The target was a DNA methylase from an unclassified Wilnyevirus, or possibly one domain of it. Its site comprised a helical surface and a neighbouring strand, and the binder was a 122-residue nanobody. All structures and effects on binding were computed, and none was measured.

Target sequence: MWAITATIDYVSGEWSGSKQVPTFYLDERVQGIVDRDHAKRIAAEILSTANPALILAVNMWITAERV

Starting nanobody: QVQLVESGGGSVQPGGSLRLSCVVSGYVYDVVVTGWFRQVPGKGLEWVSGIGRYLGTAYYADSVKGRFTISQDNAKNTVYLQMNSLKPEDTAMYYCAALGLDTRTDRTSDYWGKGTQVTVSS

Folding the sequences together gives this model.
């Protein structure tokens, strides 16, 4: 089980913000996760596809810890 | 570093089809989402479609749902946009774009191609 934490930096027009994502969990068996880097990449994909139009406006800082 | 090269643009009549390709090269493991944006001169960028590299989930803007299909072949590091039932309002420069995650710094970056022109006219 991987615990994911992330900060999303958002820029839209003239304003910007930063949001801490509530911790969520990835089951390595469901996602086929093989290591920490793979867990981070899957997490980044999940967070970015939650609003795909934000590819231009979003930077993320993502961590993963095995629990 | 990641590089994106688009191809497959051209001219077609309304109702026609085109298939765009985006070849991804460099450190492709960083890429987590690849997608397409389009721009009409004098207007802002409009998001068209995206696909997740690892989970394969495809997403579409409402304006193209049912007409466009995004897919990927990760063995060739290529993302495709099949565009059917094309309309004059689909005329634009189409850009491939990717979001990457650098797992050493844990930060994302975006990467862009140079674009490929799609023109739909009688």
């Amino acid at each position: 089980m991987w615990a994911i934490t992330a900060t999303i930096d958002y820029v839209s027009g003239e304003w910007s913000g930063s949001k801490q994502v509530p911790t969520f969990y990835l089951d390595e068996r469901v996602q086929g996760i093989v290591d920490r880097d793979h867990a981070k990449r899957i997490a980044a994909e999940i967070l970015s596809t939650a609003n795909p139009a934000l590819i231009l406006a979003v930077n993320m800082w993502i961590t993963a810890e095995r629990v | 570093q990641v590089q994106l090269v688009e191809s497959g643009g051209g001219s077609v009549q309304p109702g026609g089809s085109l298939r765009l390709s985006c070849v991804v090269s460099g450190y492709v493991y960083d890429v987590v989402v690849t997608g397409w944006f389009r721009q009409v001169p004098g207007k802002g960028l409009e998001w068209v479609s995206g696909i997740g590299r690892y989970l394969g989930t495809a997403y579409y803007a409402d304006s193209v749902k049912g007409r466009f299909t995004i897919s990927q072949d990760n063995a060739k590091n290529t993302v495709y946009l099949q565009m059917n039932s094309l309309k004059p309002e689909d005329t634009a420069m189409y850009y491939c774009a990717a979001l990457g995650l650098d797992t050493r710094t844990d930060r994302t970056s975006d990467y862009w191609g140079k674009g490929t022109q799609v023109t739909v006219s009688s």

Numbering runs sequentially along each chain rather than by an antibody scheme. Initially, CDR1 and CDR2 lay around target R41 and E45, the framework covered target P52 and I55, and CDR3 paired with the target strand at M60 and I62. Each variant was made from the template, meaning the best design so far.

The first variant combined G52Y in CDR2 with T105L in CDR3, where the old residues grazed target E45 and W61, respectively. The pair was predicted to make the nanobody bind worse and was dropped. No reliable pose emerged, though a tyrosine may have been too large for the glycine's space.

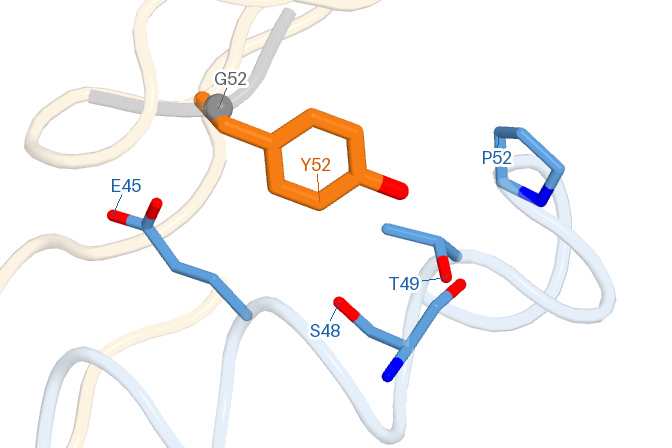
G52Y is shown with target E45, S48, T49 and P52, with the old residue gray, the new one orange and the target blue. Here and below, any dashes link polar atoms that lie close in one sampled model; the text goes by what most predictions agree on, which may be fewer bonds.

V33A shortened a valine lying against target E45 and I55, while T103P replaced a threonine that hydrogen-bonded to target D37 and, through its backbone, K40. With both, the modelled association deteriorated, and the template stood. The pose was uncertain, leaving lost packing and proline's backbone constraints as possible causes.

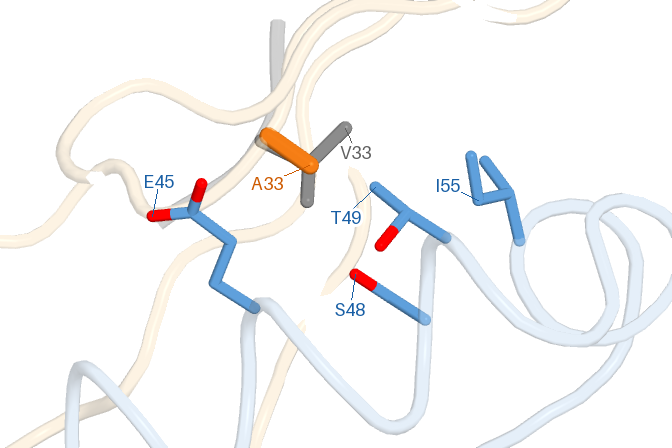
V33A is shown with target E45, S48, T49 and I55.

D30L replaced the salt-bridge partner of target R41, and L55D a leucine resting on target I42, E45 and I46. They were expected to weaken the complex and were discarded. The binder could not be placed reliably, but aspartate plausibly suited neither the two isoleucines nor the like-charged glutamate.

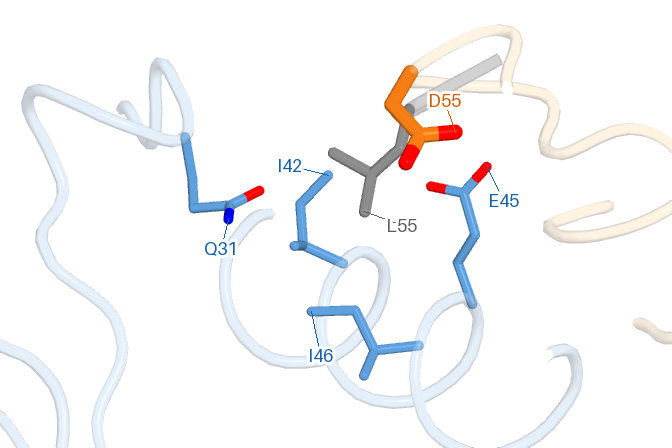
L55D is shown with target Q31, I42, E45 and I46.

D30S changed the same partner of target R41, alongside G100A at a CDR3 position without steady contact. In the prediction they seemed not to matter for binding, and neither was kept. The serine only brushed target R41, while binder R107 gained a salt bridge to target D9, so the original bridge was perhaps dispensable or compensated.

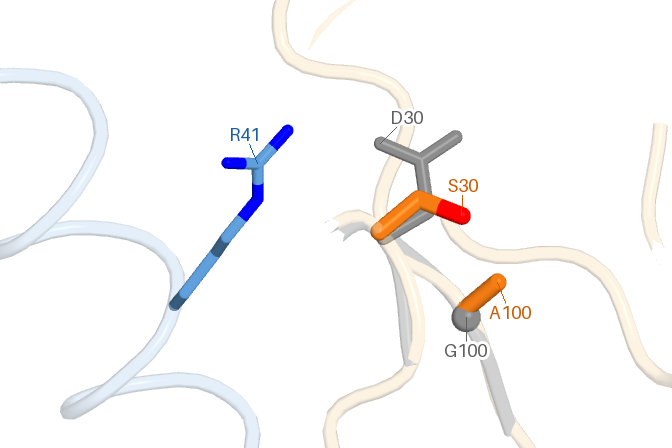
D30S and G100A are shown with target R41.

Y29H altered a residue whose backbone bonded to target R41, and R107K one that leaned on target W61. Predicted affinity stayed where it was, as did the template. Both contacts survived, probably because one needed only backbone and the other could use lysine's long aliphatic stem.

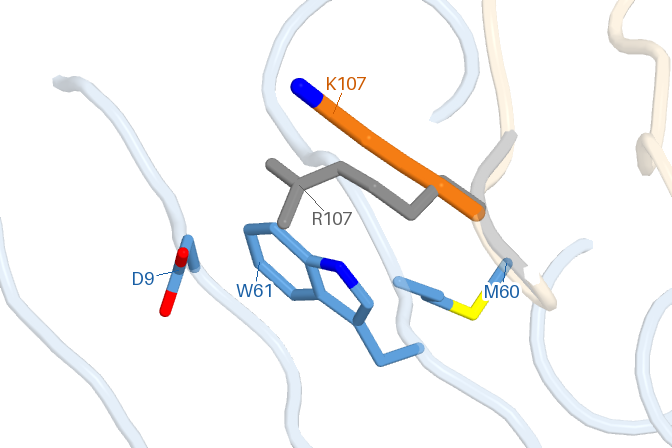
R107K is shown with target D9, M60 and W61.

R53G and G56R moved an arginine along CDR2, where R53 had a backbone hydrogen bond to target E45 and G56 skimmed it. Computed affinity was retained, and the template stayed. Both new residues met target E45 only marginally, suggesting that an arginine side chain added little at either position.

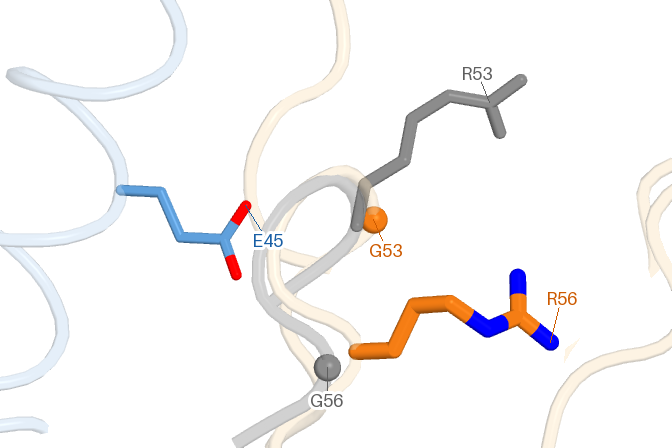
R53G and G56R are shown with target E45.

V33P replaced the valine against target E45 and I55, and L55F enlarged the leucine on target I42, E45 and I46. Together they made predicted binding worse and were set aside. No dependable pose explained this, although proline could have distorted CDR1 or the ring crowded the helix.

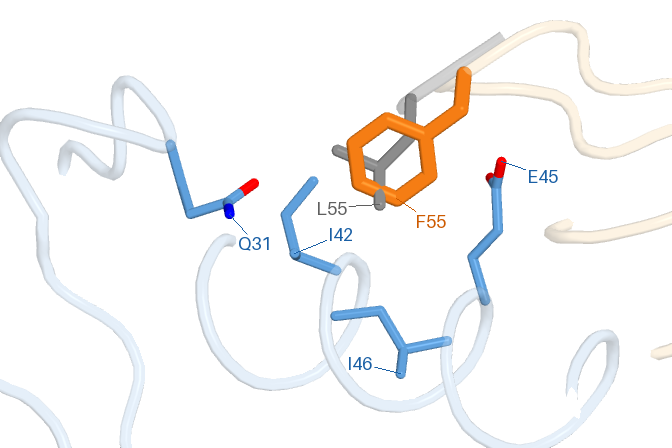
L55F is shown with target Q31, I42, E45 and I46.

D106E lengthened an aspartate that formed a salt bridge with target K40 and paired backbones with target I62, while R107M changed the residue on target W61. The modelled association seemed to hold, and the template was unchanged. Those contacts persisted and the glutamate also reached target T63, so this stretch apparently tolerated side chains that preserved its interactions.

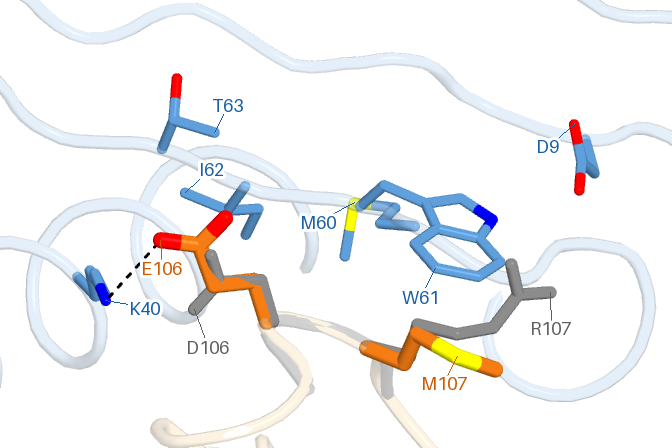
D106E and R107M are shown with target D9, K40, M60, W61, I62 and T63.

Y27F changed a tyrosine at the fringe of target R41, and T103I the threonine contacting target D37, K40 and R41. They were expected to leave the complex about as stable and were not adopted. F27 made no steady contact, and I103 kept only packing against target D37. Binder R107 gained a bridge to target D9, possibly offsetting the lost hydrogen bonds.

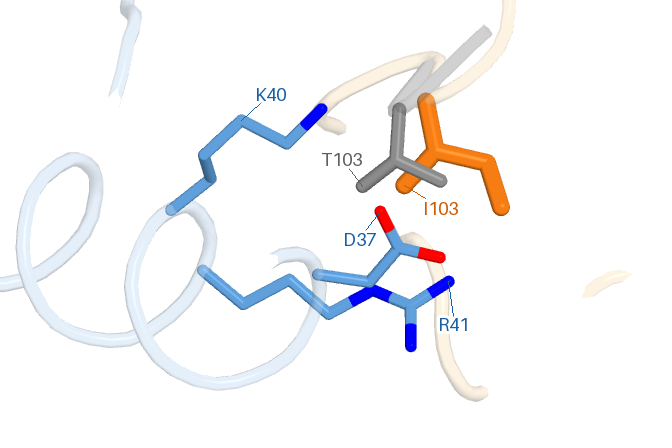
T103I is shown with target D37, K40 and R41.

V32K replaced a valine nestled among target R41, A44 and E45, and G52R the glycine beside target E45. The pair seemed to hurt predicted binding severely and was rejected. No trustworthy pose remained; two long, charged side chains may not have fitted so close to the helix.

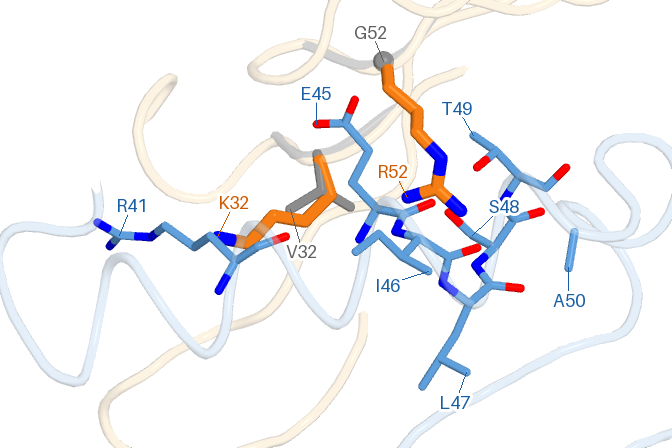
V32K and G52R are laid onto the template's pose, with target R41, E45, I46, L47, S48, T49 and A50.

L99I reshaped a leucine loosely touching target S48, I55, V58 and M60, and D106N neutralised the partner of target K40. Predicted affinity rose, and this variant became the template. I99 settled against target I55, while N106 hydrogen-bonded to target K40, met W61 and kept the backbone pairing with I62. Elsewhere, binder R107 bridged to target D9, and binder T103 lost its bond to target D37. Closer packing may have helped, but neither substitution was tested alone.

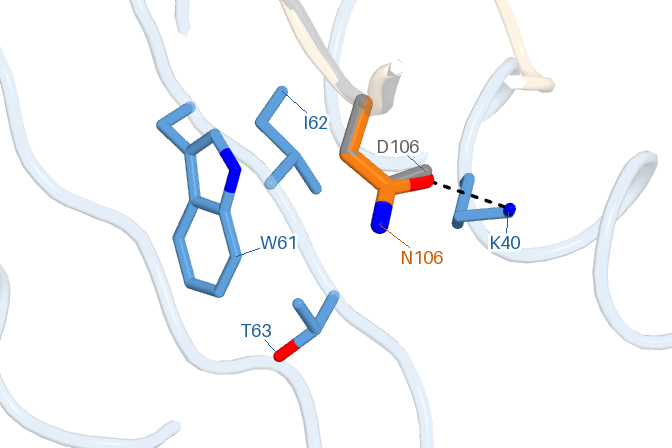
D106N is shown with target K40, W61, I62 and T63.

Y59I replaced a tyrosine lying on target T49 and P52, and D110T an aspartate that scarcely reached target L56 and N59. Computed affinity improved over the template, and both were carried forward. I59 kept the same partners, whereas T110 packed against target I55 and bonded to its backbone. A neutral hydrogen-bond donor plausibly suited that hydrophobic patch better than a carboxylate.

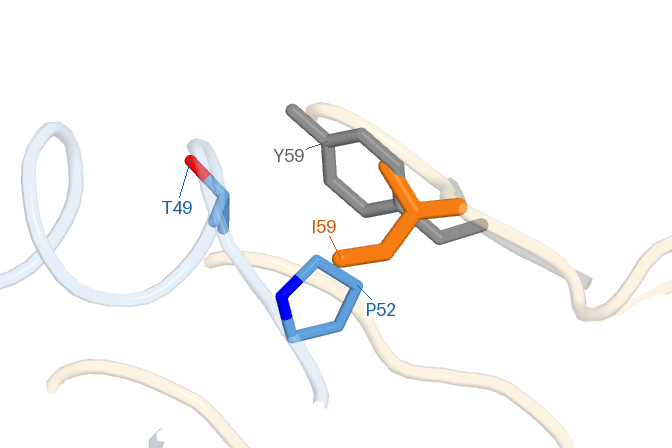
Y59I is shown with target T49 and P52.

T103V and T108V each exchanged a hydroxyl for a methyl. T103 lay against target D37, K40 and R41, while T108 held the backbone of target M60 through both its backbone and its side chain. The variant was predicted to bind far worse and was dropped. V103 kept most contacts, but V108 lost both hydrogen bonds, and binder R107 lost its bridge to target D9. Since isoleucine had been tolerated at binder position 103, disrupted strand pairing at 108 was the likelier cause.

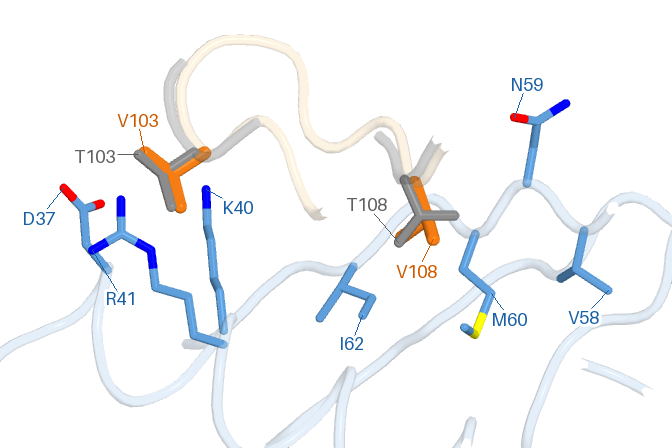
T103V and T108V are shown with target D37, K40, R41, V58, N59, M60 and I62.

In CDR1, V33T added a hydroxyl where valine now touched target E45 and S48, and G35Y put a ring where glycine had no steady contact. The modelled association improved, giving a new template. T33 hydrogen-bonded to target S48, while Y35 bonded to that serine's backbone and lay against target P52 and I55. Filling this space with added hydrogen bonds apparently outweighed the loss of the links from binder Y29 and D30 to target R41.

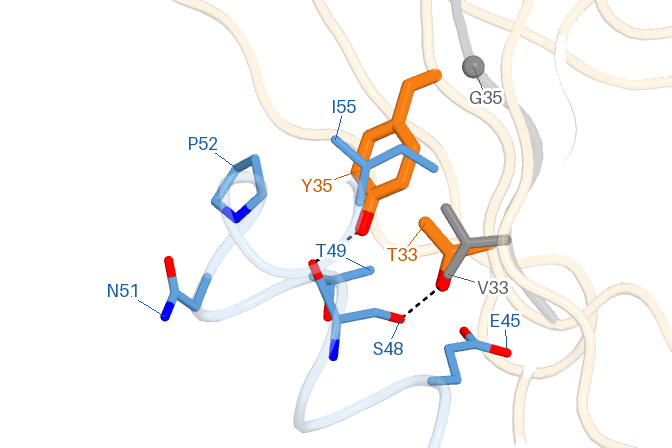
V33T and G35Y are shown with target E45, S48, T49, N51, P52 and I55.

L55R changed the leucine on target I42, E45 and I46, and N106Y the asparagine bonded to target K40 and I62. They were expected to weaken the complex and were not kept. R55 preserved the leucine's contacts, but Y106 merely rested on target K40 without either hydrogen bond. Lost strand pairing again offered an explanation, though a charge beside the isoleucines may also have been costly.

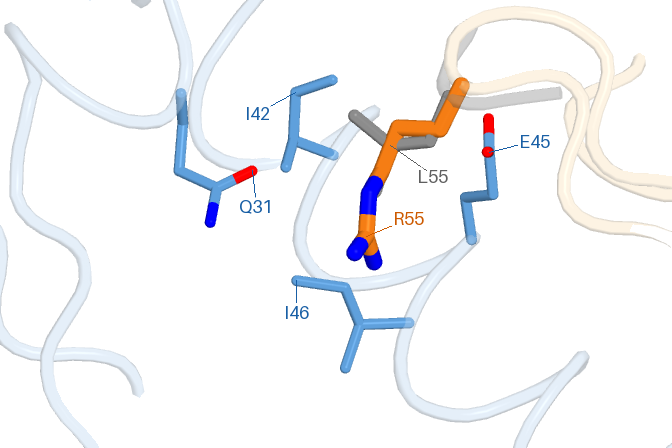
L55R is shown with target Q31, I42, E45 and I46.

G100A returned at the glycine lacking steady contact, together with T110N, where threonine by then only packed against target I55. The pair seemed to help predicted binding and entered the template. A100 still had no steady partner, whereas N110 bonded to the backbones of target I55 and A57. The amide probably mattered more, although alanine might have stiffened the loop.

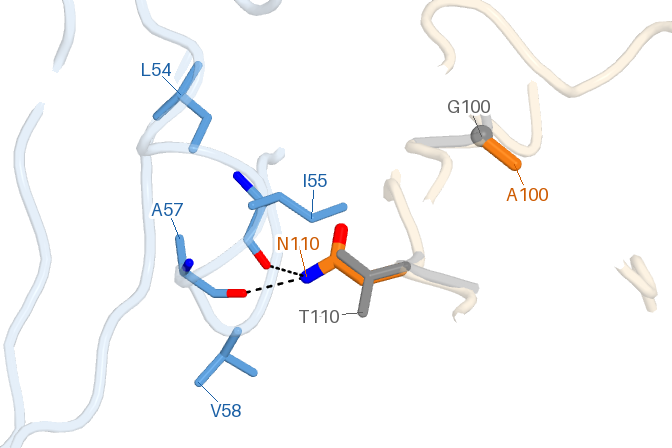
T110N and G100A are shown with target L54, I55, A57 and V58.

I59Y restored tyrosine where isoleucine touched target T49, and L101F enlarged a leucine lying on target K40 and R41. Predicted affinity stayed level, so the template remained. Y59 still met target T49, and F101 contacted target K40, A44 and I62, but hydrogen bonds from binder G56 to target E45 and binder T103 to target D37 disappeared. Gains and losses may have cancelled.

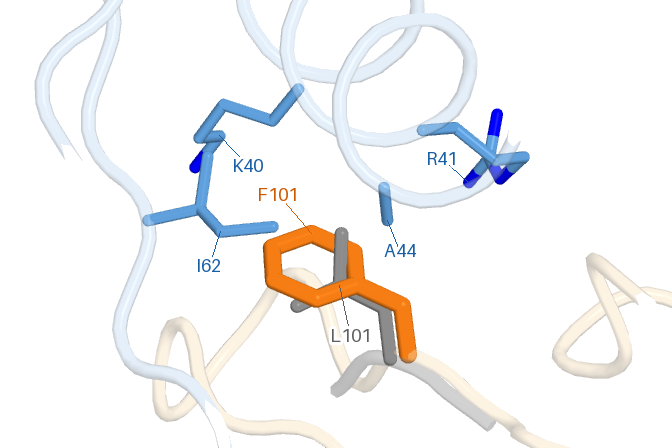
L101F is shown with target K40, R41, A44 and I62.

The best design overall carried V33T, G35Y, Y59I, L99I, G100A, D106N and D110N. It was predicted to bind far better than the starting nanobody, with a confidently modelled interface.

Final sequence: QVQLVESGGGSVQPGGSLRLSCVVSGYVYDVVTTYWFRQVPGKGLEWVSGIGRYLGTAIYADSVKGRFTISQDNAKNTVYLQMNSLKPEDTAMYYCAAIALDTRTNRTSNYWGKGTQVTVSS

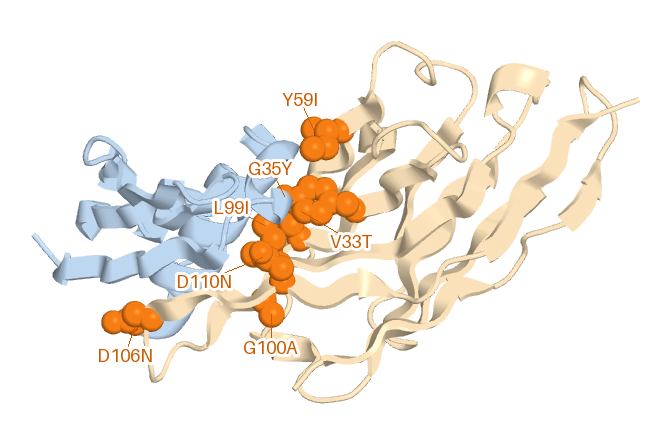
The final complex is shown with the target pale blue, the binder pale orange and the side chains that differ from the start as orange spheres.

The predictions favored a binder that hydrogen-bonded to the target's backbone while covering target I55, although paired substitutions left individual roles inferred. Along the strand, that meant threonine at binder 108 for target M60, and asparagine at 106 for target K40 and I62, with acidic residues there also keeping both partners. Around target S48, I55 and A57, they favored neutral polar groups at binder T33, Y35 and N110, backed by hydrophobic I99, F37 and W112. Against the helix, they favored aliphatic residues at binder 32 and 55, glycine at 52, and a CDR2 backbone able to bond to target E45.

Binder positions 29, 53, 56, 59 and 107 appeared more permissive. The predictions argued against variants with bulk at binder 52, charge at 32 or 55, alanine or proline at 33, or proline at 103, and against side chains at 106 or 108 that gave up the pairing with the target strand.